Substitutions in a nanobody designed against a deer UPAR/Ly6 protein

The target is a UPAR/Ly6 domain-containing protein from Cervidae.

Target sequence, possibly a single domain: MILLPIVLMTLECFQCYRVNASGVCESRGGTCQTKENQQCFLRKIYEGGKLSYGHQGCSQLCIPMKLFNLNITVEYKCCQDSPLCNKF

Starting nanobody, numbered sequentially like the target: DVQLQESGGGSVQAGGSLTLSCTASGLIFRFYSMGWYRQAPGKERELIATIYFNGIKKYKDSVQGRFIITRDNTGDNTKSTVTLQMNRLKPEDTAVYYCNTQDLLRFTQTWGQGTRVTVSS

Co-folded model of the target and the binder:
Amino acid sequence: MILLPIVLMTLECFQCYRVNASGVCESRGGTCQTKENQQCFLRKIYEGGKLSYGHQGCSQLCIPMKLFNLNITVEYKCCQDSPLCNKF
Amino acid sequence: DVQLQESGGGSVQAGGSLTLSCTASGLIFRFYSMGWYRQAPGKERELIATIYFNGIKKYKDSVQGRFIITRDNTGDNTKSTVTLQMNRLKPEDTAVYYCNTQDLLRFTQTWGQGTRVTVSS
């Protein structure tokens, strides 16, 4: 019998509009809770091969990707394996 | 600037089908996604389907298998039309549906004005 009320099918994620290259949130940082079909996301922006800044949050229908354009690389990462897994 | 024109929508009985269409013009970037959100009264806007520049598609679980997102790129490269075929509609699908585009390098997005879908039992 699997009838324990499972109210919290959610995951806590870091939430930060802008994380600097040293891993410090430049905005008012915090956390968000995933909703149905959300995962933790992490976005890293590299300029000239060097990490420049990133974004953390909760995202619906997250897809991991790496995009290359000139000297800019954008890496999208998704995770749902543990709380706060979108660590910078 | 990207401009979105939505069409489709309307009322249908449960079990019926509707097709939504969205044409994005002014697309000058290579790495983008287009998708559909919906918002029922008193609820938050939710992403239900998206298609990426490389053709990858993602669906919210509750619409998987019933909704089909496709992209038609025939013609001008500055325009892209995305269609959402909605089958086996249920009253819970009643919402305003919004087309959305996202620039995956600049992290900006554009929203349509929305089209109402009503599914009666």

All structures and outcomes below are computed, and no binding has been measured.

1. The design F53→G/Y59→F/L105→V ranks far below the starting nanobody, which remains the incumbent. In CDR2, glycine gives up the contact of F53 with target L67, while position 59 only grazes target L61 with either ring. In CDR3, the shorter valine loses the leucine's packing against target L67, N69 and V74, making a backbone hydrogen bond to target Y53 instead. The pose shifts, and the lost nonpolar contact is a plausible cause of the decline.

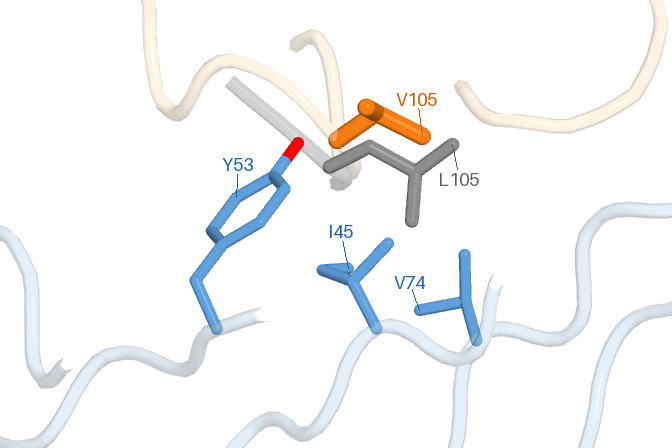
L105→V near target I45, Y53 and V74, with the old binder laid onto the new pose, the old side chain gray, the new one orange and target residues blue. Only one of the repeated predictions is pictured each time, with dashes for its possible hydrogen bonds; a bond that most other predictions lack is treated as absent in the text.

2. F31→Y/F107→G ranks lower and is set aside. The CDR1 tyrosine keeps its contact with target L67 and adds packing and a hydrogen bond to the backbone of target F68. The CDR3 glycine, however, vacates the surface that F107 covers on target R43, I45, H55 and V74. New backbone hydrogen bonds from binder L104 and L105 to target R43 apparently do not compensate.

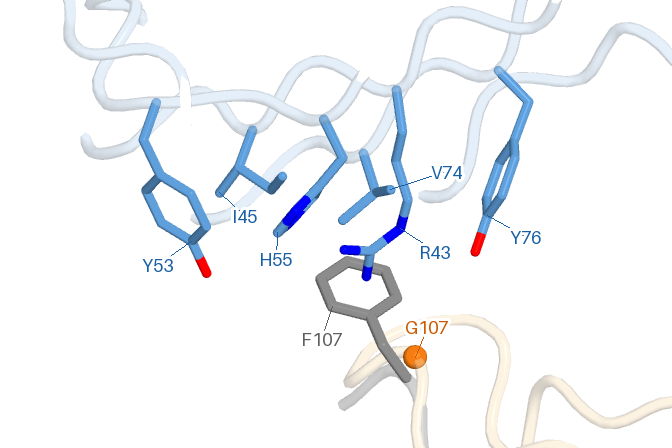
F107→G with target R43, I45, H55 and V74.

3. With F31→R/Y52→F/L104→I, the prediction is a loss, and the incumbent stands. Arginine finds no stable partner where F31 rests on target L67. Position 52 in CDR2 trades target M65 for L61, and isoleucine in CDR3 packs against target L67 and V74 instead of M65 and Y76. The pose moves, and binder K58 leaves target L61 and I63. No single substitution can be blamed.

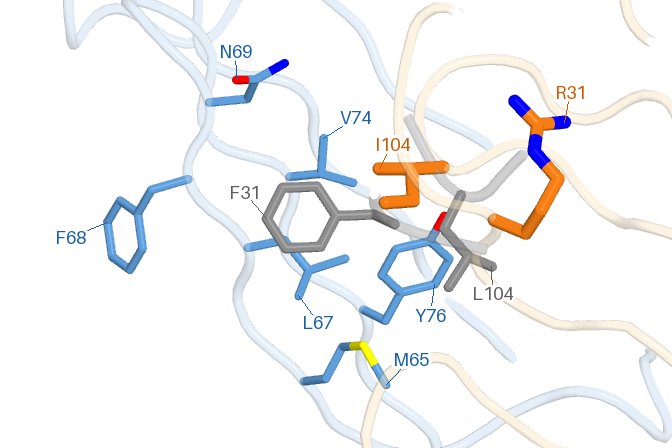
L104→I and F31→R with target M65, L67, V74 and Y76.

4. L104→P alone brings a large predicted loss and is discarded. The incumbent's leucine lies against target M65 and Y76 and hydrogen-bonds to Y76 through its backbone, whereas the variant cannot be placed reliably on the target. Proline has no amide hydrogen and restricts the backbone, so it probably disrupts the shape this part of CDR3 needs.

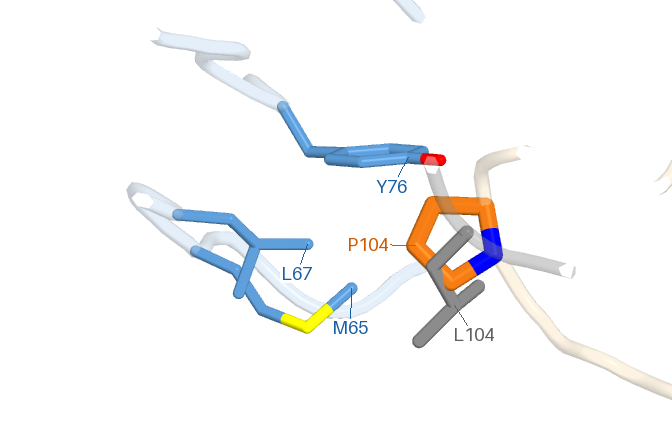
L104→P laid onto the earlier pose, beside target M65, L67 and Y76.

5. Y52→W/Y59→W/L104→Q ranks below the incumbent and is not kept. Binder W52 adds target L61 to its contacts with I63 and M65, while W59 has no steady partner. Glutamine hydrogen-bonds to target R43 and Y76 but no longer packs against M65. As the pose shifts, binder L105 loses target L67, and a salt bridge from binder K60 to target E36 disappears. The new polar contacts may not repay these losses.

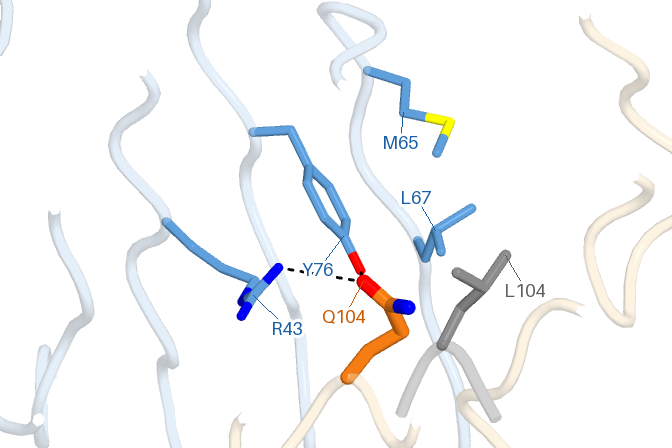
L104→Q with target R43, M65, L67 and Y76.

6. The single substitution Y52→F ranks higher and becomes the incumbent. The ring retains target I63 and M65 and now reaches L61 as well. These side chains are all nonpolar, so removing the hydroxyl probably lets the ring settle among them without burying a polar group. The gain comes even though binder L47 loses its backbone hydrogen bond to target Q60 and binder K58 its contact with target L61.

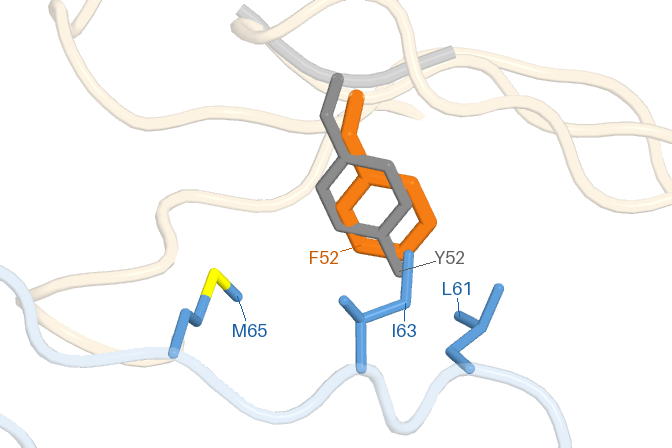
Y52→F with target L61, I63 and M65.

7. For F52→Y/L105→G/F107→K, the predicted loss is large, and the incumbent is retained. No dependable pose emerges. The design restores the hydroxyl at 52, removes the leucine that covers target L67, N69 and V74, and replaces the ring beside target R43 and H55 with a positive charge. Lost packing and repulsion from that arginine could both contribute.

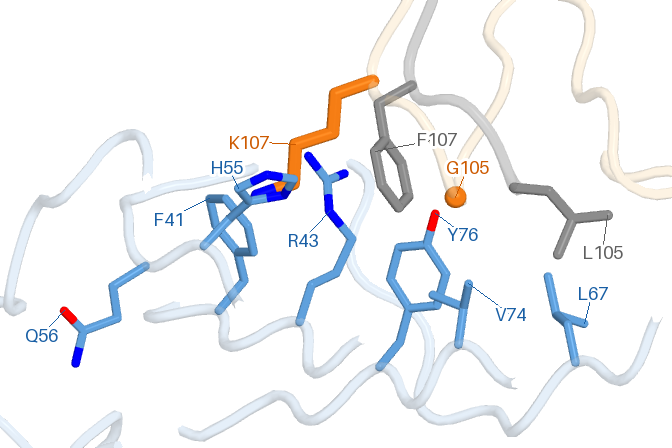
F107→K and L105→G laid onto the earlier pose, with target R43, H55, L67 and V74.

8. S33→P/I56→T/F107→G ranks much lower and is dropped. Position 33 in CDR1 makes no steady contact before or after, and threonine at 56 in CDR2 keeps the contact with target I63. Glycine at 107 only brushes target R43 and H55. The pose changes, bringing binder L105 onto target I45 and breaking the salt bridge between binder E44 and target K35. The missing ring may matter, as may the proline's effect on its loop.

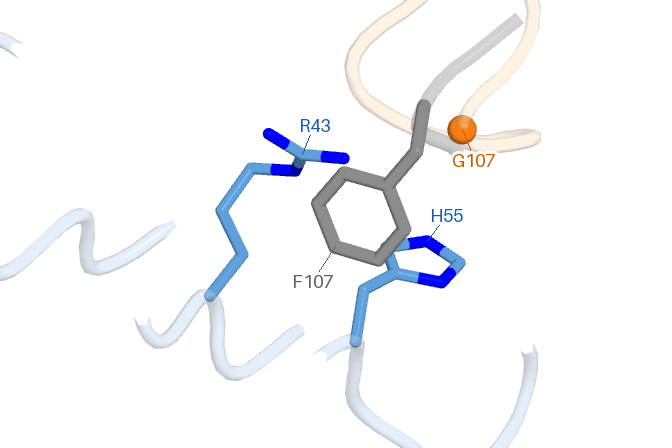
F107→G near target R43 and H55, with the old binder laid onto the new pose.

9. L104→K/F107→D also gives a large predicted loss, leaving the incumbent in place. Charges replace the binder side chains that pack against target M65 and Y76 and around target R43 and H55, and the complex is not modelled with confidence. Although aspartate could in principle pair with that arginine, the cost of burying charged groups probably outweighs any attraction.

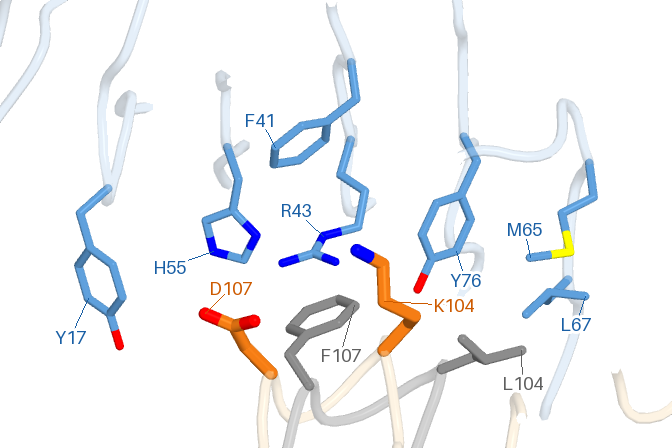
F107→D and L104→K laid onto the earlier pose, with target R43, H55, M65 and Y76.

10. F29→S/T108→E yields a predicted gain and is carried forward. Neither position, in CDR1 and CDR3 respectively, holds a steady target contact before or after, so direct contacts do not explain the result. The pose does shift: binder R30 meets target N69, binder F31 gains target F68 and N69, and binder F52 loses target L61. An indirect effect on the loops is possible.

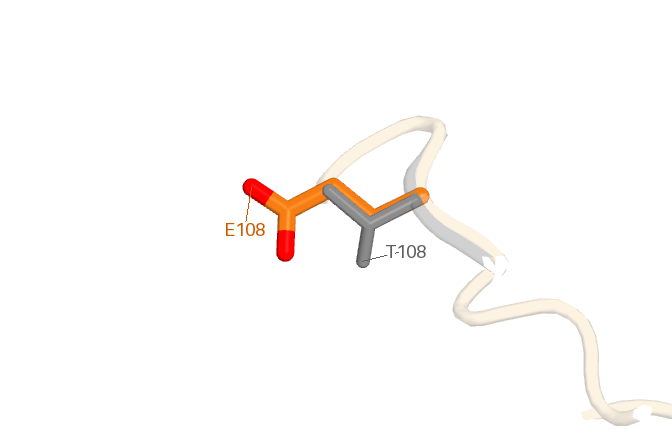
T108→E with the old binder laid onto the new pose and no target residue close enough to be drawn.

11. F107→G on its own ranks lower, so the phenylalanine stays. In the incumbent's pose this ring sits against target Y17, F41 and H55, while glycine makes only glancing contact with target Y17, R43 and H55. The isolated substitution suggests that packing on this aromatic patch contributes to the predicted binding in this background.

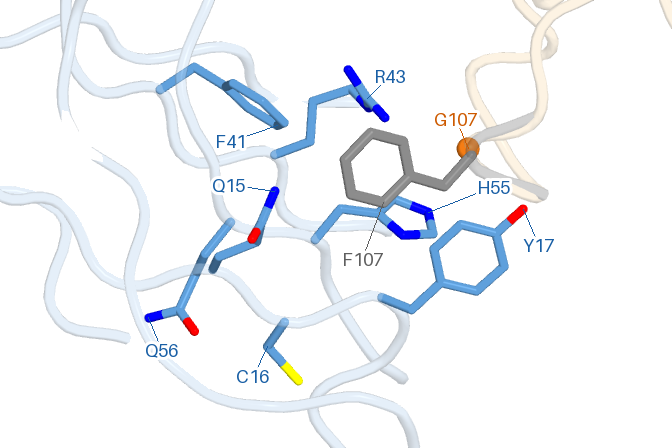
F107→G with target Y17, F41, R43 and H55.

12. I28→S/S33→A/I56→T ranks above the incumbent and replaces it. Position 28 in CDR1 stays free of steady contacts, A33 just reaches target L61, and T56 keeps target M65 while releasing I63. Elsewhere, binder F52 regains target L61, binder F107 adds target C16, and binder framework residue R45 forms a backbone hydrogen bond to target Q60. The benefit may lie in this better seating of other residues, though it cannot be assigned to one substitution.

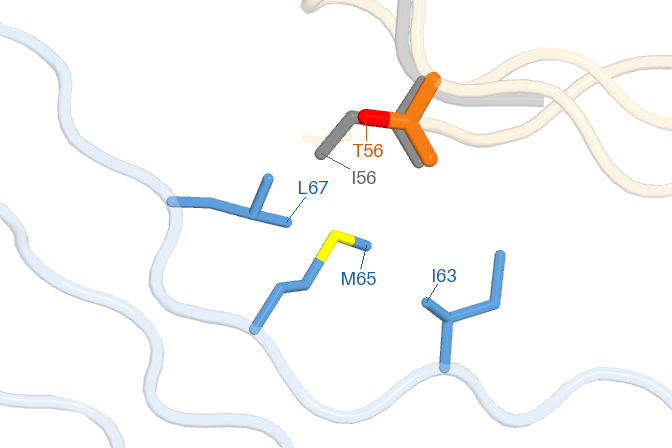
I56→T with target I63, M65 and L67.

13. The outcome for R30→N/F52→Y/F53→P is a predicted loss, and none is adopted. N30 in CDR1 gains a hydrogen bond to target N69, and P53 still contacts target L67. Tyrosine at 52, however, keeps only M65 from the phenylalanine's patch of target L61, I63, M65 and Y76. This agrees with design 6 in suggesting that the hydroxyl fits poorly, although the neighbouring proline could also distort CDR2.

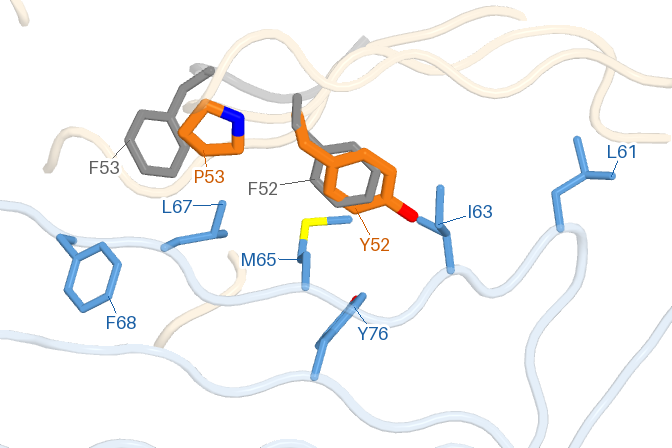
F52→Y and F53→P with target L61, I63, M65, L67 and Y76.

14. T56→I/K58→Q/L104→G falls far lower in rank, and the incumbent holds. The variant has no credible pose. In the incumbent, T56 touches target M65, K58 lies along target L61 and I63, and L104 both packs against target R43 and hydrogen-bonds to it through the backbone. Since earlier incumbents accommodate I56, the changes at 58 and 104 are the likelier causes.

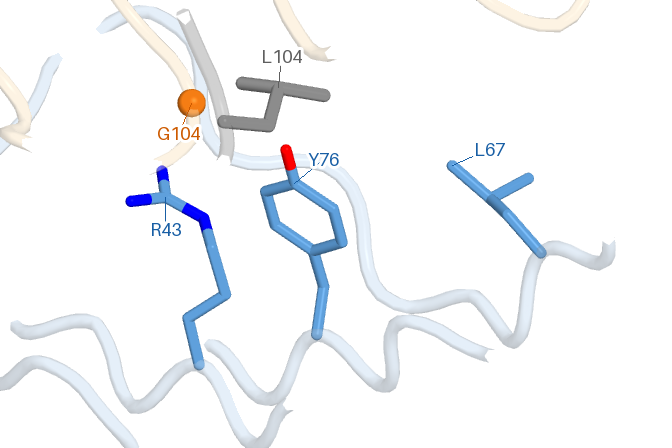
L104→G laid near target R43, L67 and Y76.

15. R30→N/F53→S/F107→G ranks about level with the incumbent and does not displace it. Position 30 still only skims target N69, serine weakens the contact with target L67, and glycine surrenders the packing on target C16, Y17, F41 and H55. Meanwhile binder R106 and E108 form hydrogen bonds to target Y17. These may offset the missing ring, whose value therefore seems to depend on its surroundings.

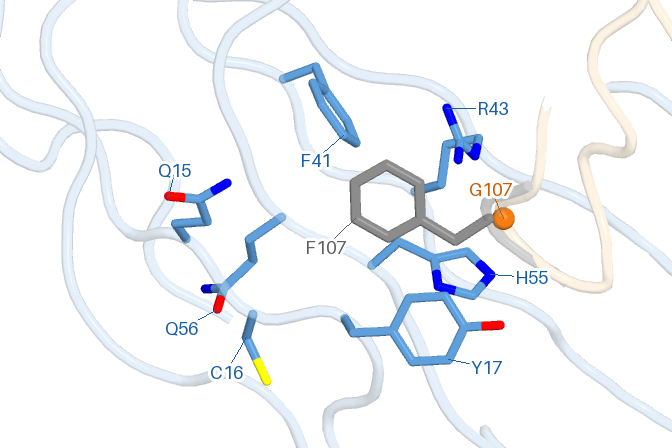
F107→G with target C16, Y17, F41 and H55.

16. A33→V/T56→S/F107→W ranks lower and is not retained. Valine packs more fully against target L61, while serine largely withdraws from target M65. Tryptophan keeps target Y17, F41 and H55 and exchanges C16 for Q56, and binder K58 loses target L61. The contacts offer no clear explanation, but the larger side chains bring no net advantage in this combination.

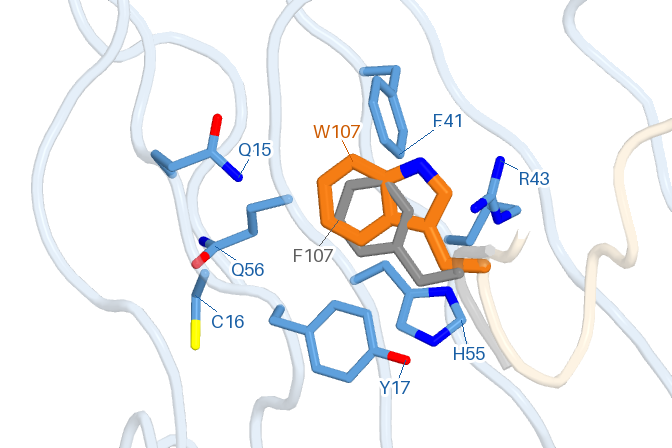
F107→W with target C16, Y17, F41, H55 and Q56.

The best design overall is design 12, which ranks far above the starting nanobody and has a confidently predicted interface. It carries I28→S/F29→S/S33→A/Y52→F/I56→T/T108→E.

Its sequence is: DVQLQESGGGSVQAGGSLTLSCTASGLSSRFYAMGWYRQAPGKERELIATIFFNGTKKYKDSVQGRFIITRDNTGDNTKSTVTLQMNRLKPEDTAVYYCNTQDLLRFEQTWGQGTRVTVSS

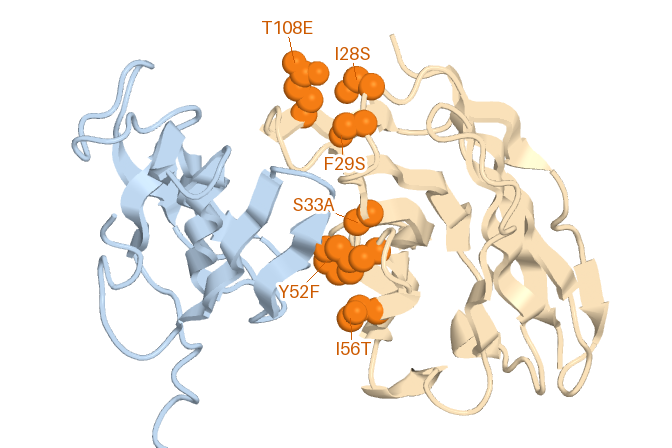
The whole final complex, with the target pale blue, the binder pale orange and side chains that differ from the start as orange spheres.

The predictions favor a binder that covers the target's nonpolar strand surfaces with aromatic and aliphatic side chains. The clearest preference is for phenylalanine over tyrosine at binder position 52, against target L61, I63, M65 and Y76. Binder T50, T56 and K58 surround this contact, while the framework residues R45 and L47 make backbone hydrogen bonds to target Q60. Binder F31 covers target L67, F68, N69, I72 and V74, with binder F53 and N54 also on L67.

In CDR3, the predictions favor keeping leucine at 104, against target R43, and at 105, against target I45 and I72, together with their backbone hydrogen bonds to target R43, Y53 and H55. Phenylalanine suits position 107, facing target C16, Y17, F41 and H55, although one design with new hydrogen bonds to Y17 holds its rank without it. Small or polar residues at 28, 29, 33 and 108 accompany the gains, but are never tested singly.

The predictions argue against proline at binder position 104 and a hydroxyl on the ring at 52. With less certainty, because the evidence comes from combined substitutions, they also disfavor charges at 104 or 107 and shortening either CDR3 leucine.